# Fitting a nanobody to a helical site on a Cetobacterium protein

A protein surface that mixes oily and charged side chains poses a chemical problem: a binder must cover the nonpolar parts without stranding polar groups away from water. The target here, a nucleotidyltransferase domain-containing protein from Cetobacterium, presents such a surface, with methionine, leucine and aromatic rings lying among lysine, asparagine and glutamate on its helices.

Target sequence: MLTREELLKSLKDNKEKLEMLGAFKIGIFGSYAKGTATEDSDIDILLELNPEGDIYGNYCNVKYFLEELYNKKVDLLTTSHFRRNYKTELAKKHNEIIQKKIMASVIYI

Starting nanobody (VHH): QVQLQESGGGLVQPGGSLRLSCAASGLTIELYTMGWFRQAPGKEREFVAMIRGPLGRTDYADSVKGRFTISRDNGKNTVYLQMDSLKPEDTAVYYCAASRYFYRGGLPPGNVDSWGQGTQVTVSS

Here is the predicted structure of the unmutated complex.
């Protein structure tokens, strides 16, 4: 049973490996960050990737590394998601609401 | 430029052992999926073993589980295949392989980015 404190400590302990895989900044959000996670909860990670090199490959490898490390599904959201150009006011507002919810709970390591 | 150089092949009796080495340059093996494939005469190249990522997790073909061990020395940027309890059916050219992405259960040959030149392993009495 993985707790918020165990998850944060583990991410810190693996920070150097994550940086080797291209991670620039890492945080948790969602149920683990709020302390409401259950055994069935996915791990929600906010990730800032090094813009140099193979961003897609690095995204895939970081997701895979974390899923292997925790034996749980990891939902990996990149910060570039918040910078998308949305074509409608409704889509733009929806993105802003989502970004606010995530940033309200995020805990960086 | 990526280069993979295999060594350590040879002739060995059934039940014997060999250790293959793959020295890599132009990539950091810890950040890749590194693997071994083999090709017997008249057959398609088949997956043998792989080691991937900073955690060094491994996977093996069913035919070699319990007999072969993949390992690496990140400081020498070298991957190894320890082959024990060798059988005549293990006779093949063994190839070192590298892929940019991580995989589970095996490395599809179409996803290999770089191959070595191969080293012959012959198991014969």
């Amino acid at each position: 049973m993985l707790t918020r404190e165990e998850l944060l400590k583990s991410l810190k302990d693996n920070k150097e490996k994550l940086e080797m895989l291209g991670a620039f900044k890492i945080g948790i959000f969602g149920s683990y960050a709020k302390g409401t996670a259950t055994e069935d909860s996915d791990i929600d990670i906010l990730l800032e990737l090094n813009p140099e090199g193979d961003i897609y490959g690095n995204y895939c490898n970081v997701k895979y590394f974390l899923e292997e490390l925790y034996n749980k599904k990891v939902d990996l959201l990149t910060t570039s998601h918040f910078r998308r150009n949305y074509k409608t006011e409704l889509a733009k507002k929806h993105n802003e609401i989502i970004q606010k919810k995530i940033m309200a709970s995020v805990i960086y390591i | 430029q990526v280069q993979l150089q295999e060594s350590g092949g040879g002739l060995v009796q059934p039940g014997g052992s060999l250790r293959l080495s793959c020295a890599a340059s132009g990539l950091t093996i810890e950040l890749y999926t590194m693997g071994w494939f083999r090709q017997a005469p008249g057959k398609e190249r088949e997956f043998v073993a792989m080691i991937r990522g900073p955690l060094g997790r491994t996977d093996y073909a069913d035919s070699v589980k319990g007999r072969f061990t993949i390992s690496r020395d990140n400081g020498k940027n070298t991957v190894y295949l320890q082959m024990d309890s060798l059988k005549p059916e293990d006779t093949a050219v063994y190839y070192c392989a590298a892929s940019r992405y991580f995989y589970r259960g095996g490395l599809p040959p179409g996803n290999v980015d770089s191959w070595g030149q191969g080293t012959q392993v012959t198991v014969s009495s």

Every structure and every effect on binding described here comes from computation, not experiment. Residues are numbered sequentially along each chain, without an antibody numbering scheme. Each variant is built on, and compared with, the best design so far, called the parent sequence. Changes are always to the binder, in its loops CDR1, CDR2 and CDR3.

## The CDR1 edge and the CDR3 aromatics

Changing glutamate 30 to valine computes as negative for binding against the parent sequence. Glu30, in CDR1, rests against the target's Met20. Valine might seem a natural neighbor for methionine, but the variant cannot be placed reliably on the target, so its contacts offer no explanation.

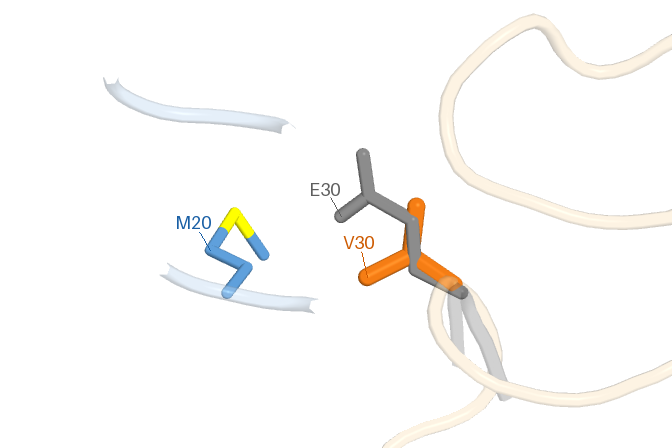
Glutamate 30 to valine beside the target's Met20, with the old side chain gray, the new one orange and target residues blue. In every panel, a dashed line is a polar contact in that particular model; the text counts only contacts that most of the models share.

For phenylalanine 102 to glutamate, the predicted effect on affinity is strongly detrimental. This CDR3 ring lies against the target's Leu21, Asn61 and Tyr64, while its backbone forms a hydrogen bond with Asn61. The variant has no dependable bound structure. Burying a carboxylate among largely nonpolar neighbors is costly, which is a likely cause.

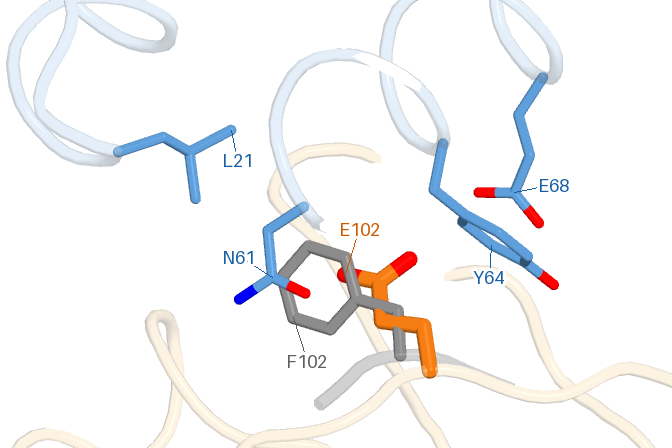
Phenylalanine 102 to glutamate, overlaid on the parent's pose, with the target's Leu21, Asn61, Tyr64 and Glu68.

With tyrosine 101 changed to glycine, the binder's hold on the target is expected to loosen greatly. Tyr101, also in CDR3, covers the target's Gly57, and the variant's position on the target is uncertain. Glycine removes the side chain and frees the backbone, so it may unsettle the loop that presents Phe102.

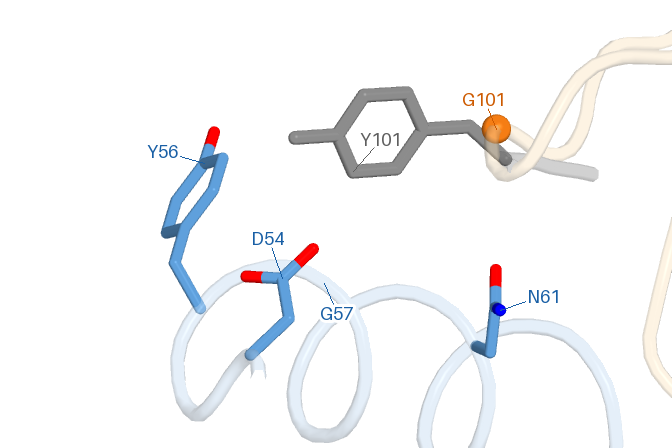
Tyrosine 101 to glycine, overlaid on the parent's pose, with the target's Asp54, Tyr56, Gly57 and Asn61.

## CDR2 and the arginines

Proline 54 to tyrosine, together with arginine 100 to threonine, computes as strongly negative for binding. The binder's Pro54, in CDR2, nestles among the target's Lys17, Leu21 and Phe65. Arg100, in CDR3, makes a salt bridge with the target's Asp54, a hydrogen bond with Asn58 and a backbone hydrogen bond with Asn61. No trustworthy complex emerges, and either the bulky ring or the missing charge could be responsible.

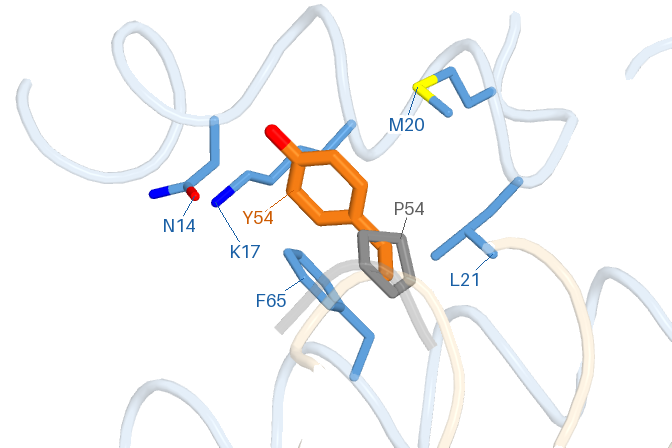
Proline 54 to tyrosine, overlaid on the parent's pose, with the target's Lys17, Met20, Leu21 and Phe65.

Pairing leucine 55 to phenylalanine with arginine 57 to serine has a detrimental predicted effect on affinity. In CDR2, Phe55 meets the same target residues as leucine: Phe65, Glu68 and Leu69. The binder's Arg57 lies along Glu68 and hydrogen bonds to its backbone, whereas serine offers only a hydrogen bond to that residue. Elsewhere, Tyr101 gains contact with the target's Tyr56. Removing a positive charge beside Glu68 may hurt, but the two changes cannot be separated.

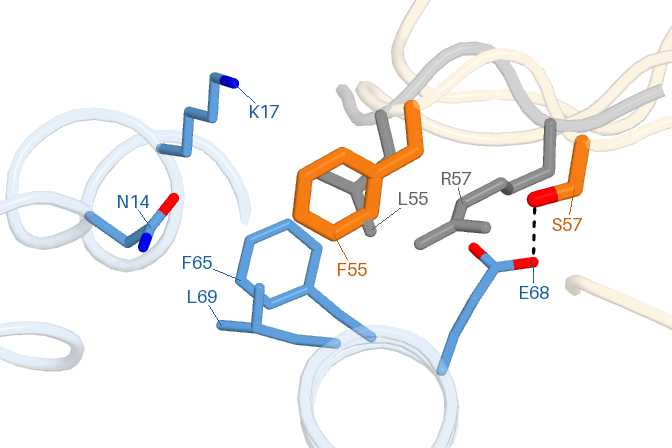
Leucine 55 to phenylalanine and arginine 57 to serine, with the target's Lys17, Phe65, Glu68 and Leu69.

Given both leucine 55 to threonine and arginine 104 to tryptophan, the modelled hold loosens greatly. In the parent, Leu55 covers the target's Phe65, Glu68 and Leu69, and Arg104 of CDR3 leans on Tyr64. The variant's binding geometry is unresolved. Threonine offers less nonpolar surface and tryptophan is a rigid substitute for arginine, so either could contribute.

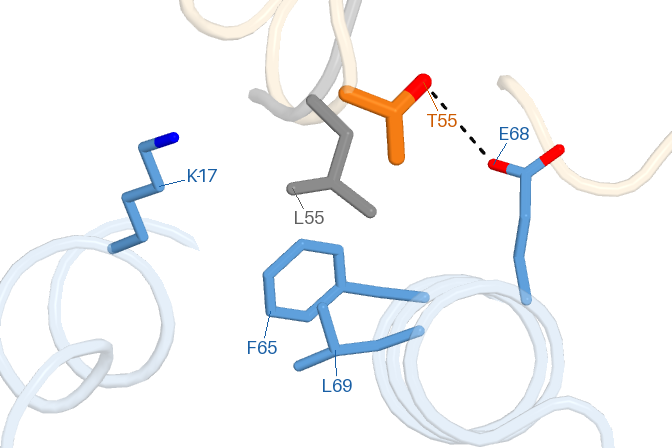
Leucine 55 to threonine, with the target's Lys17, Phe65, Glu68 and Leu69.

## Side chains around the target's Leu21

Against the parent sequence, leucine 31 to valine computes as positive for binding. Leu31, in CDR1, contacts the target's Met20, while valine contacts both Met20 and Leu21. A shorter side chain reaching more of the target suggests that it lets the loop settle closer to this nonpolar patch. Val31 is carried forward.

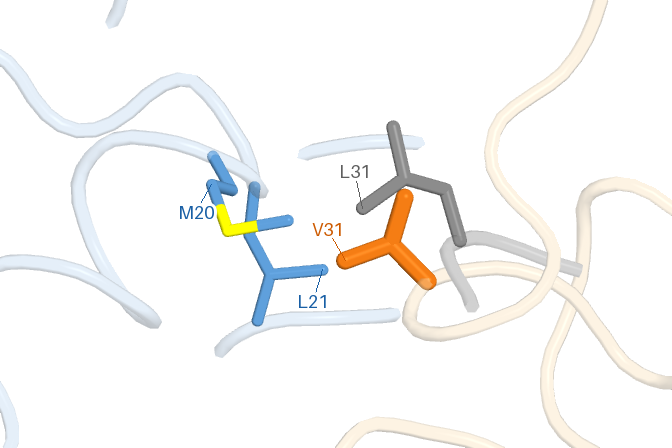
Leucine 31 to valine, with the target's Met20 and Leu21.

The expected effect of phenylalanine 102 to glutamine on affinity is detrimental. Glutamine keeps contact with the target's Tyr64 but loses Leu21 and Asn61, including the backbone hydrogen bond. A neutral amide appears less disruptive than glutamate, yet still a poor match for a spot that seems to favor hydrocarbon.

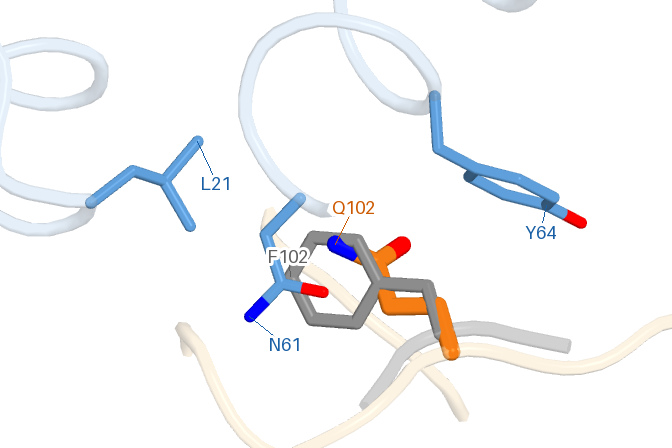
Phenylalanine 102 to glutamine, with the target's Leu21, Asn61 and Tyr64.

Once proline 54 is changed to methionine, the predicted hold becomes much looser. In this parent, Pro54 sits against the target's Lys17 and Phe65, and the variant finds no reliable placement. Methionine is also nonpolar, so proline's compact shape or its restraint on the backbone probably matters more than oiliness alone.

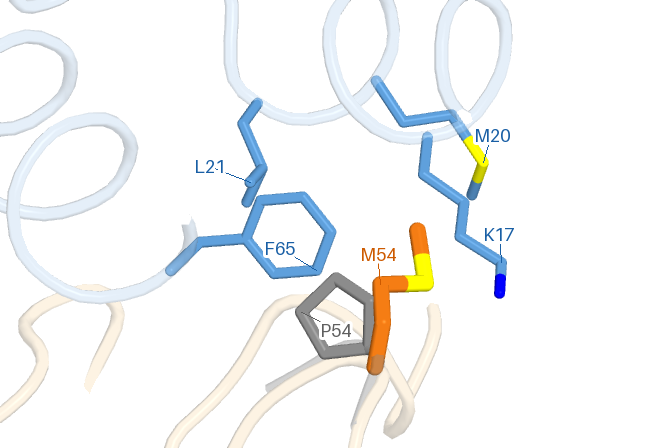
Proline 54 to methionine, with the target's Lys17, Met20, Leu21 and Phe65.

## Along the helix from Asn61 to Glu68

Tyrosine 101 to glutamine, combined with phenylalanine 102 to leucine, computes as positive for binding. In this parent, Tyr101 covers the target's Gly57 and hydrogen bonds to its Asp54, whereas Gln101 only grazes Asn61. Leu102 loses contact with Leu21 but keeps Asn61, Tyr64 and the backbone hydrogen bond.

These contacts do not explain the gain, and neither change can be credited alone. They do suggest that neither position needs a ring, and that the trouble with glycine 101 involves more than losing tyrosine's contacts. Both changes enter the parent sequence.

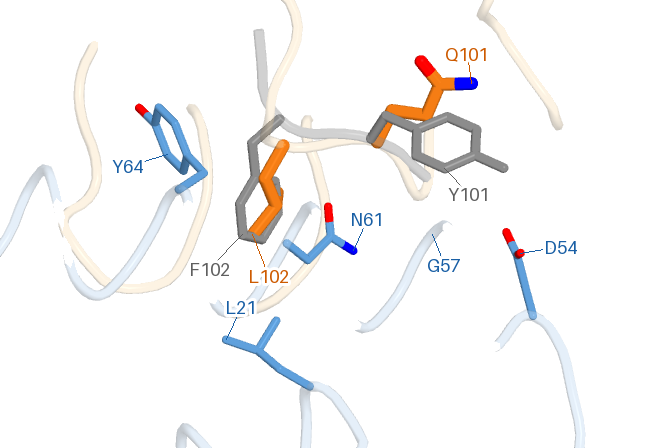
Phenylalanine 102 to leucine and tyrosine 101 to glutamine, with the target's Leu21, Asp54, Gly57, Asn61 and Tyr64.

For proline 54 to arginine, the modelled effect on affinity is strongly detrimental. Proline still touches the target's Lys17 and Phe65, while the variant yields no credible bound arrangement. Repulsion from Lys17 is possible, but neutral methionine also fares badly, pointing to size or backbone shape as the shared problem.

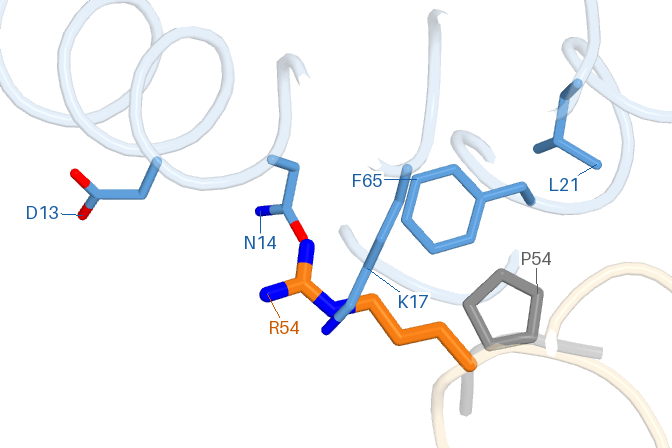
Proline 54 to arginine, overlaid on the parent's pose, with the target's Asp13, Asn14, Lys17, Leu21 and Phe65.

With arginine 57 changed to tyrosine, the binder's hold is predicted to loosen. The binder's Arg57 now forms a salt bridge with the target's Glu68, whereas tyrosine only brushes Tyr64 and Glu68. This change stands alone, and it supports the inference from the serine variant that a positive charge suits this position.

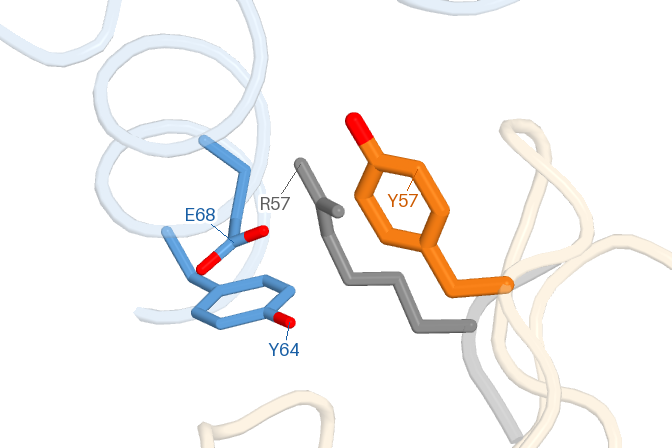
Arginine 57 to tyrosine, with the target's Tyr64 and Glu68.

## The CDR2 turn and the CDR3 flank

Compared with its parent, glycine 53 to alanine computes as positive for binding. Gly53, in CDR2, has no consistent target contact, and alanine just skims the target's Tyr64. The larger differences are in CDR3, where Leu102 gains contact with Phe65 and Tyr103 with Tyr64. The added methyl group may restrict the backbone or adjust how the loops sit together. Ala53 is kept.

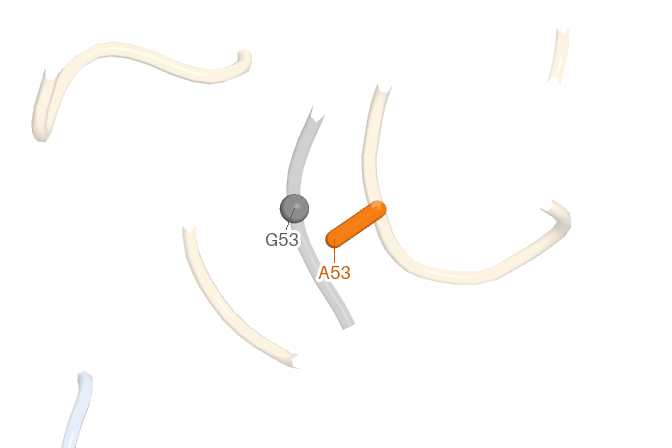
Glycine 53 to alanine, with no target residue near enough to be drawn.

Proline 54 to glycine, made with leucine 55 to proline, has a detrimental expected effect on affinity. Pro54 now lies against the target's Phe65, Glu68 and Leu69, and Leu55 against Glu68. Glycine retains only a faint touch on Phe65, while Pro55 meets Glu68 and Leu69.

Other binder contacts also disappear: Arg52 with Tyr64, Leu102 with Phe65, and Tyr103 with the target's Gly57. Moving the proline along by one position seems to disturb the fit of both loops, although neither change is isolated.

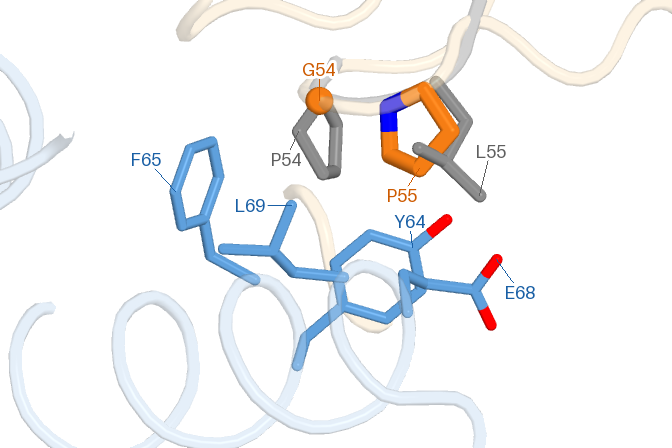
Proline 54 to glycine and leucine 55 to proline, with the target's Tyr64, Phe65, Glu68 and Leu69.

With glycine 105 changed to aspartate, the computed hold stays about the same. Neither residue makes lasting contact with the target from this CDR3 position, so the new charge presumably remains in water. The parent sequence keeps its glycine.

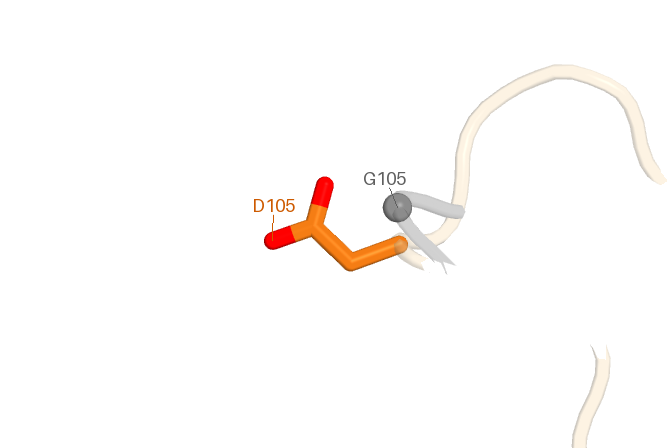
Glycine 105 to aspartate, with no target residue near enough to be drawn.

Proline 54 to leucine computes as strongly negative for binding. Leucine keeps the target's Phe65 but exchanges Glu68 and Leu69 for Lys17. Meanwhile, in the binder's CDR1, Thr28 loses Met20, and Glu30 and Val31 lose Lys17. The larger side chain may push CDR1 away, consistent with the poor outcomes of other large residues here.

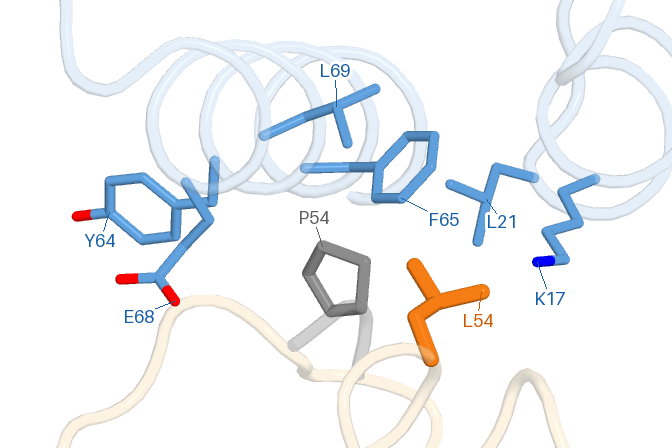
Proline 54 to leucine, with the target's Lys17, Leu21, Tyr64, Phe65, Glu68 and Leu69.

## The interface as a whole

The best design carries leucine 31 to valine, glycine 53 to alanine, tyrosine 101 to glutamine and phenylalanine 102 to leucine. It is predicted to bind far better than the starting nanobody, and its interface is modelled with confidence.

Final sequence: QVQLQESGGGLVQPGGSLRLSCAASGLTIEVYTMGWFRQAPGKEREFVAMIRAPLGRTDYADSVKGRFTISRDNGKNTVYLQMDSLKPEDTAVYYCAASRQLYRGGLPPGNVDSWGQGTQVTVSS

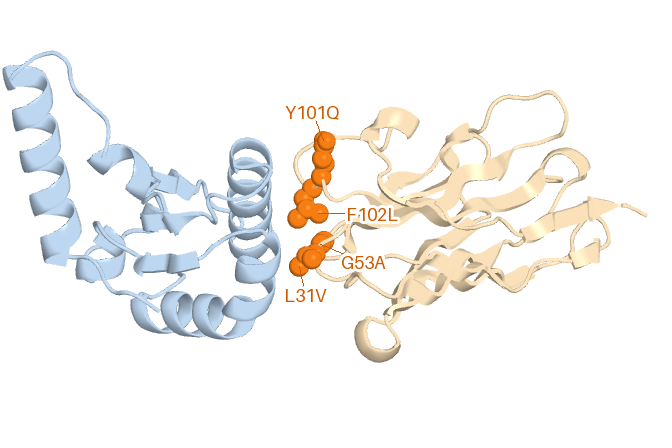
The final complex, with the target pale blue, the binder pale orange and side chains that differ from the start as orange spheres.

At the center, the predictions favor a nonpolar side chain at binder position 102. Leucine there contacts the target's Leu21, Asn61, Tyr64 and Phe65, while the backbones of binder residues 100 and 102 hydrogen bond to Asn61. Beside it, Tyr103 spans the target's Gly57, Cys60, Asn61 and Tyr64, though no variant tests it.

In CDR2, they favor alanine at 53 and proline at 54, with the proline against the target's Phe65, Glu68 and Leu69. In CDR1, they favor compact valine at 31, against Lys17, Met20 and Leu21. Complementary charges flank this core: the binder's Glu30 pairs with Lys17, and its Arg57 with Glu68.

The predictions argue against glutamate or glutamine at 102, glycine at 101, larger side chains at 54, and uncharged replacements for Glu30 or Arg57. Leu55, Arg100 and Arg104 are replaced only in paired changes that fare worse, so keeping them is the cautious choice, although their individual importance remains unknown.